Fitting a nanobody to a lysine-rich face of a BON domain protein

How does a binder get a grip on a surface crowded with lysines? Each has a positive tip that is comfortable in water and a flexible hydrocarbon stalk that is hard to hold still. Here they share a helix and the loop after it with a few glutamates and nonpolar residues. The target is a BON domain-containing protein from a Bryobacteraceae bacterium, possibly just one domain of it.

Target sequence: MRSLTVLLLGAALSTGVAAQSSDDGRITDEVRRRLAGDPDVKCGACEVDTVNGIVTIRGTVDKEKFRAKAEKLAKKVKGVKGITNELKVKNPL

Starting nanobody sequence: QVQLQESGGGLVQAGGSLRLSCAASGSISDSDEPTWYRQAPGKQREWVATMNDEGDIRYASSVEGRFTLSRDNAKNTVYLQMNSLKPEDTAVYYCNLLTDDASYWGQGTQVTVSS

In silico complex, binder last:
């Protein structure tokens, strides 16, 4: 007898991952839009990845304050549970 | 430049309480956004509680109703009151301060909740 629970080894994980993956995709898209659209951050080429609500941002910005601003922008997205800010500053003045 | 120092961690029985403090070396303003994160061994660091620049506070669902974020700008200190502690709250707790200029981190303080 085939059980959907057994057949879907990690069915709870798959269901949870799928729901978290769906939310993660929306979060990524919203963060990318906010970062690309901001006149200071201008991070259209930045990499944004989200895993279980934890957003990682990679790329380059012009100033430390824009790196901080990027984090504030990402934090505004509903569902964000944390941020790993790996942005680098081109001119660390 | 801001230095952050956490304190108040330790070992506590399940159901107990702890109050974490995060002392800043400089002035904290209303526009600064404090956040408490935690990281258990082998897990990603996760957001526990955060305050935005309008004073609104958000909590992770796993701690809402049990933890309270507050701050005292006169003392340059951010607090996390942790009540009804559970073994799954065991982690290193980090204070983060997101300012208009930069993000600053403390060194972390260990919280261990025994069953």
């Amino acid at each position: 007898m085939r059980s959907l629970t057994v057949l879907l080894l990690g069915a709870a994980l798959s269901t949870g991952v799928a729901a978290q993956s769906s939310d993660d995709g929306r979060i990524t898209d919203e963060v990318r839009r906010r970062l690309a659209g901001d006149p200071d951050v201008k991070c259209g080429a930045c990499e944004v990845d989200t895993v279980n609500g934890i957003v990682t941002i990679r790329g380059t910005v012009d100033k430390e304050k824009f790196r901080a601003k990027a984090e504030k922008l990402a934090k505004k997205v509903k569902g964000v549970k944390g941020i790993t800010n790996e942005l680098k500053v081109k001119n660390p003045l | 430049q801001v230095q952050l120092q956490e304190s108040g961690g330790g070992l506590v029985q399940a159901g107990g309480s702890l109050r974490l403090s995060c002392a800043a070396s400089g002035s904290i303003s209303d526009s600064d956004e404090p956040t408490w994160y935690r990281q258990a061994p082998g897990k990603q660091r996760e957001w526990v509680a955060t305050m935005n620049d309008e004073g609104d506070i958000r909590y992770a669902s796993s701690v809402e109703g049990r933890f309270t974020l507050s701050r005292d700008n006169a003392k340059n200190t951010v607090y996390l009151q942790m009540n009804s502690l559970k073994p799954e709250d065991t982690a290193v707790y980090y204070c983060n301060l997101l300012t208009d200029d930069a993000s600053y981190w403390g060194q972390g303080t260990q919280v261990t909740v025994s069953s």

All the structures and outcomes here come from computation, and none from experiment. Residues are numbered sequentially along each chain, without an antibody numbering scheme. Each step swaps one or more nanobody residues and is compared with the working design, the best so far, which is initially the starting sequence.

1. Problem: What does swapping Glu33 to Thr do in CDR1, the first binding loop? Solution: The modelled interaction gets weaker, and the swap is dropped. Glu33 lies against the target's Lys72 and forms a salt bridge with its Lys75. Threonine is short and neutral, so it cannot supply that charge pairing, which is the likely cost. The variant has no dependable placement on the target.

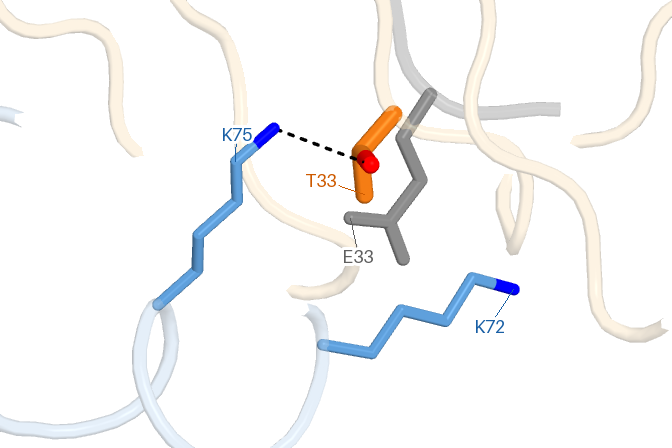
Glu33 to Thr beside Lys72 and Lys75, with the old side chain gray, the new one orange and target residues blue. Only one of the repeated predictions is pictured each time, with dashes for its possible hydrogen bonds; the discussion ignores those that don't recur across predictions.

2. Problem: How does the design fare with Glu33 to Asp, together with Ala102 to Gly in CDR3? Solution: It is a better predicted binder and becomes the working design. Aspartate keeps both the contact with the target's Lys72 and the salt bridge to Lys75, using a shorter arm that may be easier to hold in place. Alanine rests against the target's Glu64, whereas glycine only grazes it. Since the swaps come together, neither can take the credit alone.

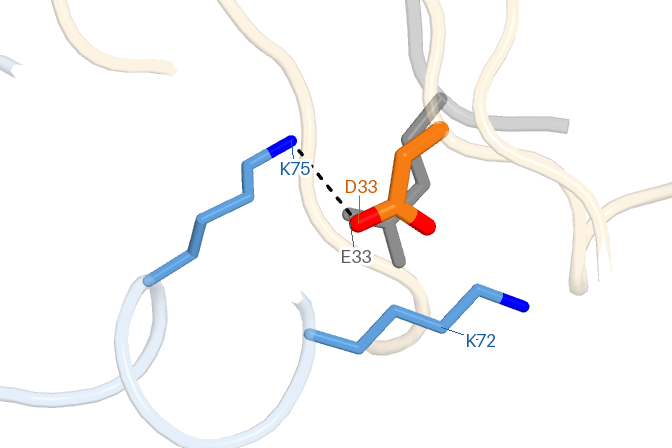
Glu33 to Asp, with the target's Lys72 and Lys75.

3. Problem: What follows from Asn52 to His in CDR2? Solution: The swap is predicted to diminish binding sharply, so Asn52 stays. Asparagine makes only glancing contact with the target's Lys75 and Lys76. A bulkier ring might crowd these lysines, but the variant's position is too uncertain to confirm a clash.

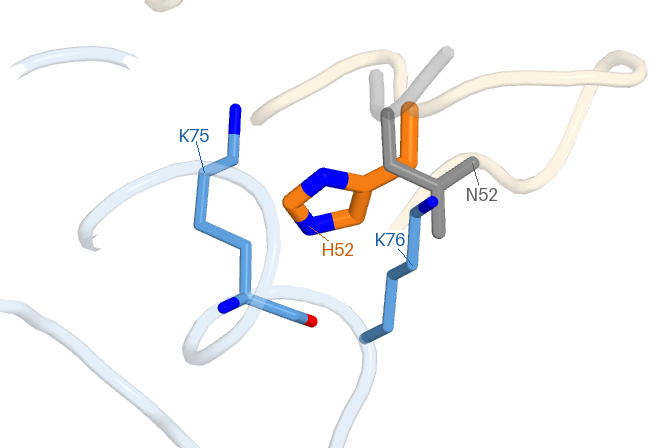
Asn52 to His near the target's Lys75 and Lys76, with the variant laid onto the earlier design's pose.

4. Problem: What is the effect of Thr50 to Ser, also in CDR2? Solution: The result is a far poorer predicted binder, and it is set aside. Thr50 hydrogen-bonds to the target's Lys75 and nestles against it. Serine retains the hydroxyl but lacks the methyl group, which may both add contact and help aim the hydroxyl. No reliable complex emerges to test that idea.

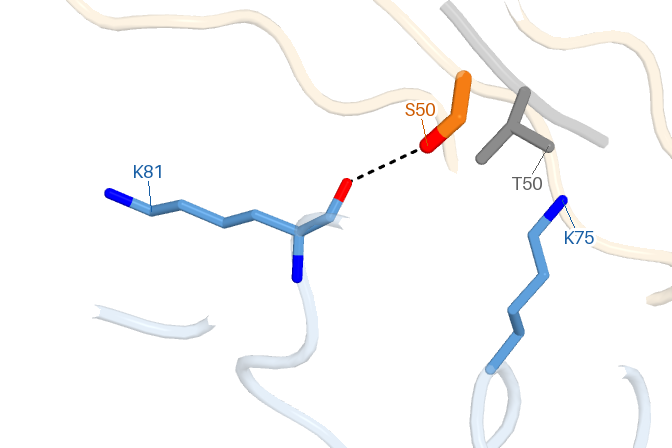
Thr50 to Ser, with the target's Lys75 and Lys81.

5. Problem: What happens when Asn52 to His is combined with Tyr59 to Thr in CDR2? Solution: The modelled interaction gets much weaker, and neither swap is kept. Asn52 skims the target's Lys75 and Lys76, Tyr59 has no lasting contact, and the variant cannot be placed with confidence. Histidine alone causes a large loss in step 3, so this pair says little about position 59.

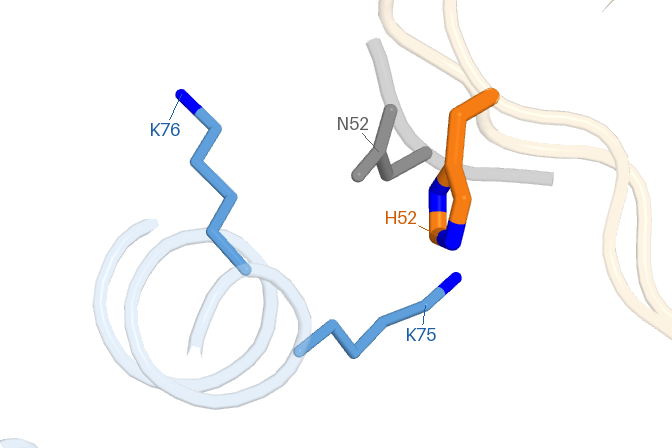
Asn52 to His by the target's Lys75 and Lys76, with the variant superimposed on the earlier design's pose.

6. Problem: What does Tyr59 to Thr do by itself? Solution: It is predicted to be very harmful, and Tyr59 remains. Neither side chain touches the target consistently, so direct contacts do not explain the loss. The aromatic ring may support the nanobody's own structure around CDR2.

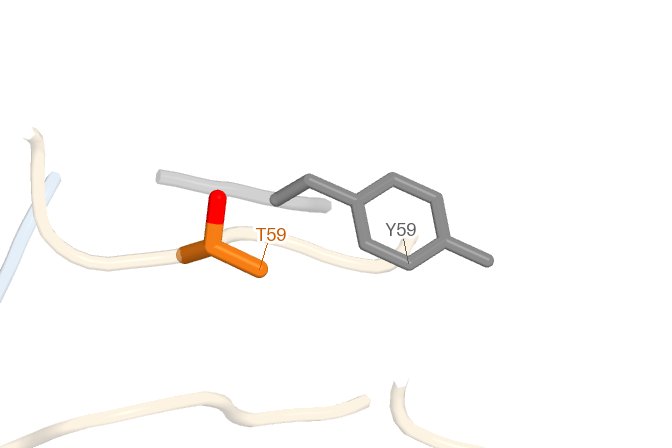
Tyr59 to Thr, with no target residue close enough to be drawn.

7. Problem: How does the interface respond to Asp53 to Gln in CDR2? Solution: Predicted binding falls steeply, and the working design is unchanged. Asp53 forms a salt bridge with the target's Lys76. Glutamine can make hydrogen bonds but is longer and uncharged, so losing the ion pair is a plausible cause. How the variant sits on the target is unresolved.

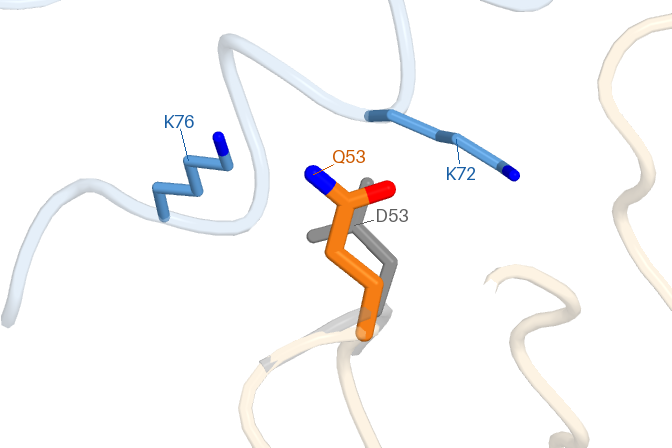
Asp53 to Gln, with the target's Lys72 and Lys76.

8. Problem: What comes of Leu98 to Arg in CDR3? Solution: This makes a much poorer predicted binder and is discarded. Leucine lies on the target helix against Ala68, Glu71 and Lys72, where a methyl group and the hydrocarbon stalks of charged residues offer a nonpolar surface. Arginine could in principle pair with Glu71, but probably fits this patch badly and brings positive charge near Lys72. The variant finds no convincing binding position.

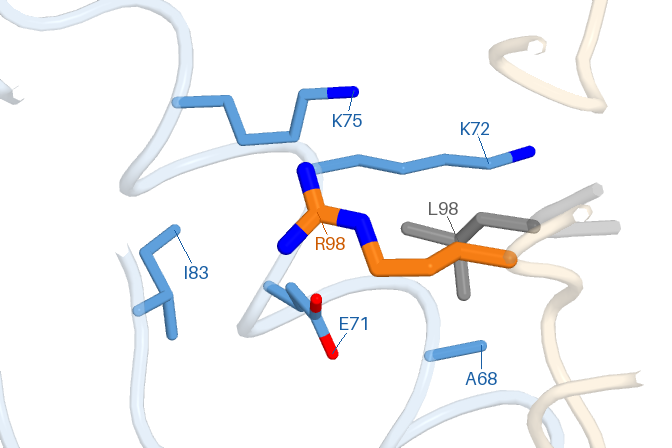
Leu98 to Arg among the target's Ala68, Glu71, Lys72, Lys75 and Ile83, with the variant laid onto the earlier design's pose.

9. Problem: What is the outcome of Thr50 to Trp? Solution: The swap is predicted to diminish binding, so Thr50 is retained. Tryptophan spreads over the target's Lys75, Val80 and Lys81 and hydrogen-bonds to the Lys81 backbone. However, threonine's hydrogen bond to Lys75 disappears, as does the one from the backbone of the binder's Met51. The broader contact apparently fails to repay the lost hold on Lys75.

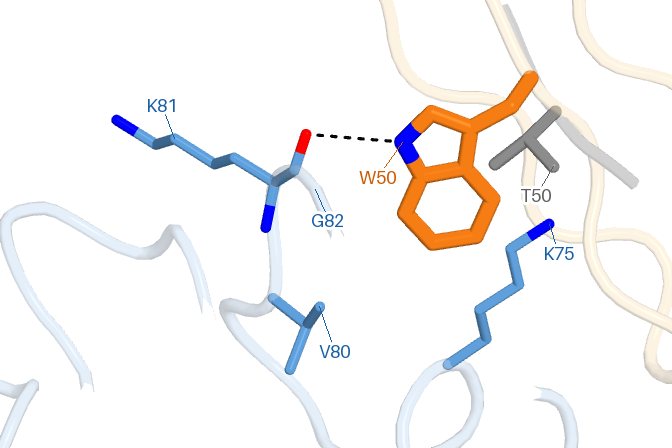
Thr50 to Trp, with the target's Lys75, Val80, Lys81 and Gly82.

10. Problem: What does Asp101 to Trp do in CDR3? Solution: It is predicted to be harmless, though no real help, and Asp101 stays. Both side chains merely brush the target's Glu64. So large a change in size and charge with so little effect suggests that this side chain contributes little to the interface.

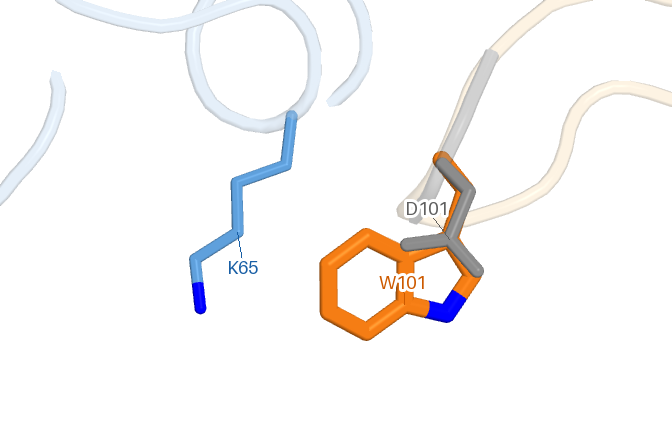
Asp101 to Trp, with the target's Lys65.

11. Problem: How does Ser31 to Trp in CDR1 turn out? Solution: The modelled interaction gets far weaker, and the swap is rejected. Ser31 hydrogen-bonds to the target's Lys72 through its own backbone. Tryptophan has the same backbone atoms, but its bulk may shift the loop or obstruct the approach. That remains a guess, because the variant's placement is unreliable.

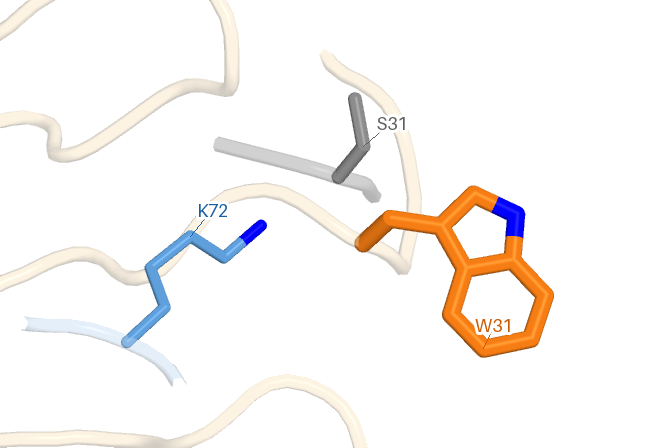
Ser31 to Trp, with the target's Lys72.

12. Problem: What results from Gly102 to Arg in CDR3? Solution: It is predicted to boost binding, and Arg102 joins the working design. Arginine settles against the target's Glu64, which glycine hardly reaches. Their opposite charges may help, although no salt bridge is seen between them. Elsewhere, the binder's Asp101 gains a backbone-to-backbone hydrogen bond with the target's Lys65, Asp53 gains a salt bridge with Lys72, and Asp33 trades its packing against Lys72 for a salt bridge. The benefit may therefore be spread across the interface.

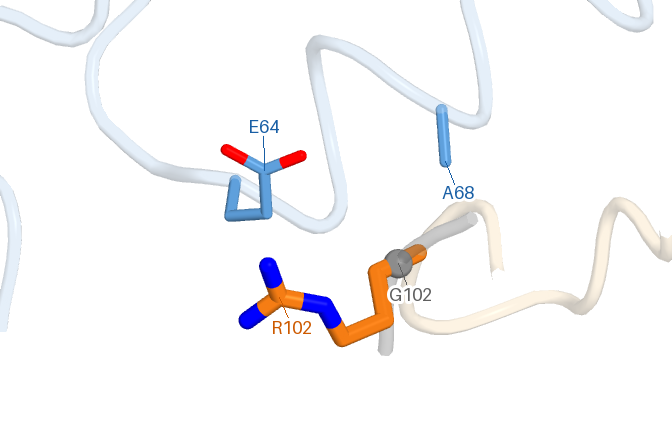
Gly102 to Arg, with the target's Glu64 and Ala68.

13. Problem: With Arg102 in place, what does Thr50 to Ser do? Solution: The variant is a poorer predicted binder and is not carried forward. Threonine's hydrogen bond to the target's Lys75 gives way to faint contact with Lys75 and Lys81. The binder's framework residue Trp47 leaves Lys75 and Val80, meeting the target's Ile54 and hydrogen-bonding to the Lys81 backbone instead. The binder's Asn52 gains a hydrogen bond to the Lys75 backbone, but these new contacts seem not to make up the loss.

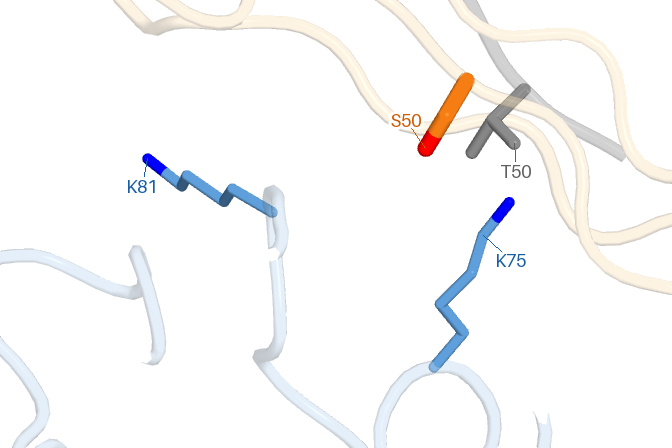
Thr50 to Ser, shown with the target's Lys75 and Lys81.

14. Problem: What happens with Asp33 to Thr? Solution: The swap is predicted to be severely harmful, so Asp33 stays. Aspartate forms salt bridges with the target's Lys72 and Lys75 and lies against the latter, while threonine offers only a hydrogen bond to Lys75. The binder's Asp53 also loses its salt bridge to Lys72, and Trp47 slips off Lys75 and Val80, although Asn52 gains packing and a hydrogen bond at Lys75. With step 1, this points to a need for negative charge at position 33.

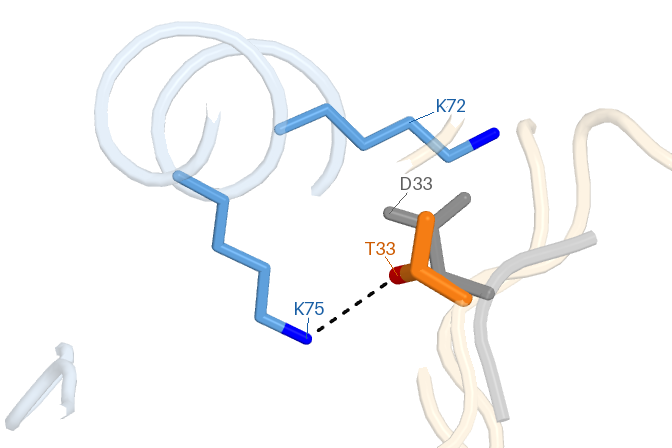
Asp33 to Thr, with the target's Lys72 and Lys75.

15. Problem: What is the effect of Arg58 to Lys in CDR2? Solution: The modelled interaction gets stronger, and Lys58 is adopted. Arginine hydrogen-bonds to the target's backbone at Lys75, Val77 and Val80. Lysine keeps the bonds to Lys75 and Val77, and the binder's Asp33 regains its packing against Lys72. A compact ammonium group may suit the carbonyl oxygens at the helix end better than a broad guanidinium, though the contacts alone do not clearly explain the gain.

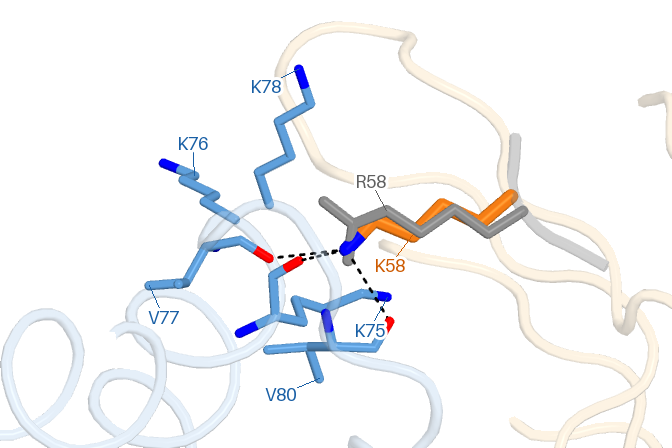
Arg58 to Lys, with the target's Lys75, Lys76, Val77, Lys78 and Val80.

16. Problem: How does Asn52 to His fare alongside Lys58 and Arg102? Solution: It yields a far poorer predicted binder, and Asn52 is kept. Where asparagine only skirts the target's Lys75 and Lys76, histidine presses against Lys75 and hydrogen-bonds to the Lys81 backbone. Meanwhile the binder's Asp33 loses its packing against Lys72, and Trp47 parts from Lys75 and Val80. The ring seems to make its own contacts at the expense of more useful ones.

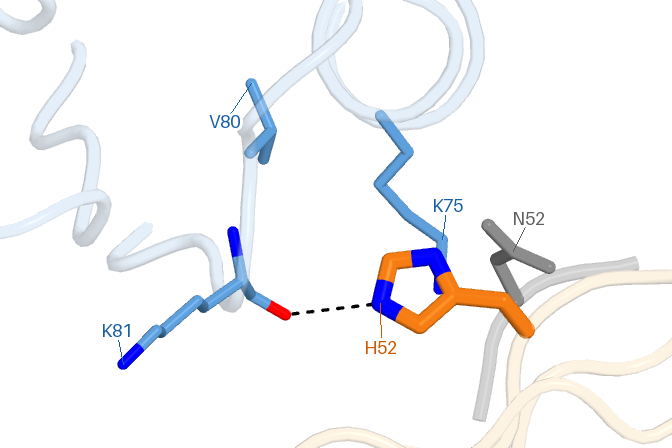
Asn52 to His with the target's Lys75, Val80 and Lys81, the old binder laid onto the new pose.

17. Problem: What does Thr50 to Ser do now that position 58 is lysine? Solution: Predicted binding drops a long way, and the swap is left behind. Serine only just reaches the target's Lys75, without threonine's hydrogen bond. The binder's Trp47 again exchanges Lys75 and Val80 for the target's Ile54, and Asp33 stops packing against Lys72. Threonine's branched shape appears to keep its neighbours seated as well.

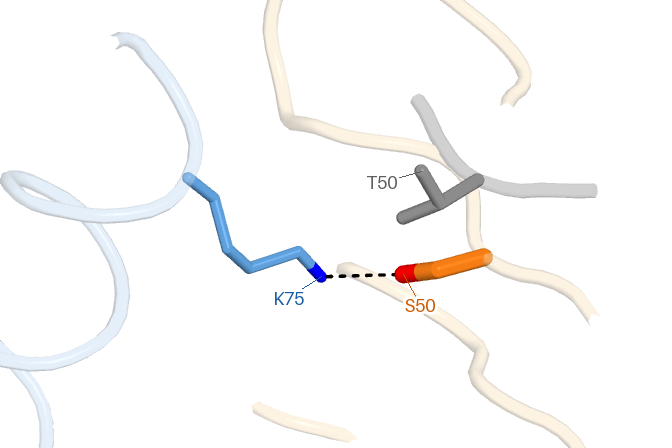
Thr50 to Ser, with the target's Lys75.

18. Problem: How does the current working design respond to Tyr59 to Thr? Solution: The modelled interaction gets much weaker, so tyrosine stays. As before, neither residue is in regular contact with the target, but here the binder's Trp47 loses touch with the target's Ile83. This fits an indirect supporting role for Tyr59 without proving one.

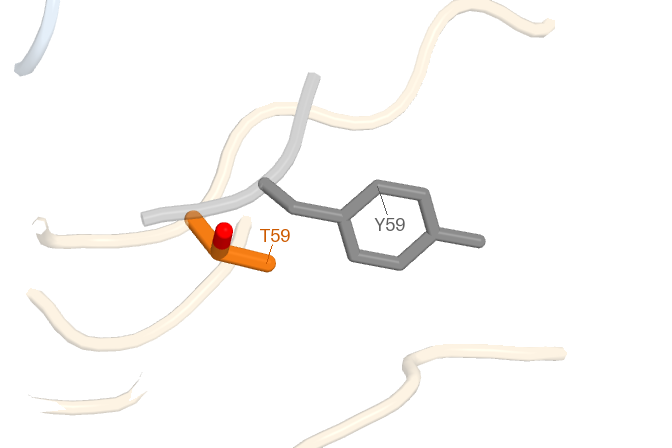
Tyr59 to Thr, with no target residue near enough to show.

19. Problem: What do Thr50 to Ser and Arg102 to Ala do together? Solution: The pair is predicted to diminish binding greatly, and neither is kept. Thr50 hydrogen-bonds to the target's Lys75 and Arg102 leans on Glu64, while the variant has no trustworthy placement from which to read new contacts. Serine alone causes a large loss in step 17, so alanine's share cannot be separated.

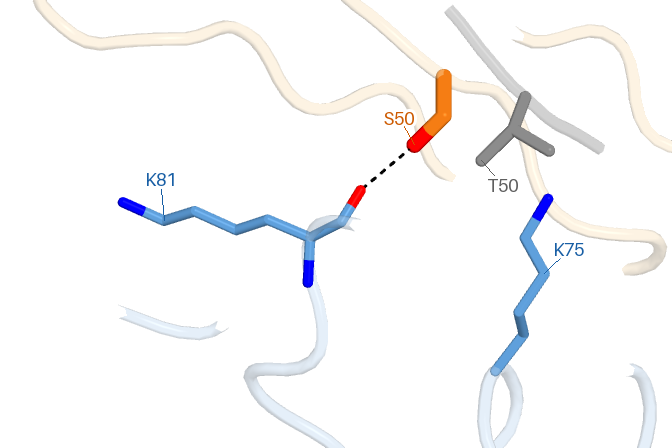
Thr50 to Ser in the double variant, with the target's Lys75 and Lys81.

The best design overall is the one from step 15, which differs from the start by Glu33 to Asp, Arg58 to Lys and Ala102 to Arg, the last by way of glycine. It is a far better predicted binder than the starting nanobody, and its interface is modelled with confidence.

Final nanobody sequence: QVQLQESGGGLVQAGGSLRLSCAASGSISDSDDPTWYRQAPGKQREWVATMNDEGDIKYASSVEGRFTLSRDNAKNTVYLQMNSLKPEDTAVYYCNLLTDDRSYWGQGTQVTVSS

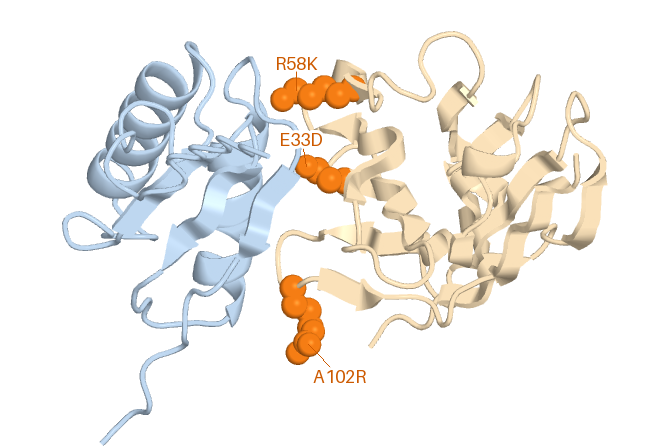
The whole final complex, with the target pale blue, the binder pale orange and the side chains that differ from the start as orange spheres.

What, then, does this target want from a binder? The predictions favor acidic side chains facing its helical lysines: Asp33 for Lys72 and Lys75, Asp53 for Lys76, and Asp100 for Lys72, though Asp100 is never varied. The target's Lys75 is the hub, also held by hydrogen bonds from the binder's Thr50 and the backbone of Met51. Positive charge is favored at particular spots, with Lys58 at the backbone carbonyls of the target's Lys75 and Val77, and Arg102 beside its Glu64.

For nonpolar contact, the modelled interface relies on Leu98 against the target's Ala68, Glu71 and Lys72, and on the unvaried Trp47 across Lys75 and the stretch from Val80 to Ile83. The binder's Ser31 and Asp101 hydrogen-bond through their backbones to Lys72 and Lys65, respectively, and position 101 tolerates tryptophan when tested.

The predictions argue against neutral replacements at binder positions 33 and 53, bulky rings at 31, 50 and 52, serine at 50 and arginine at 98. They also favor keeping Asn52 and Tyr59, which show that a residue can matter even when it has little or no contact with the target.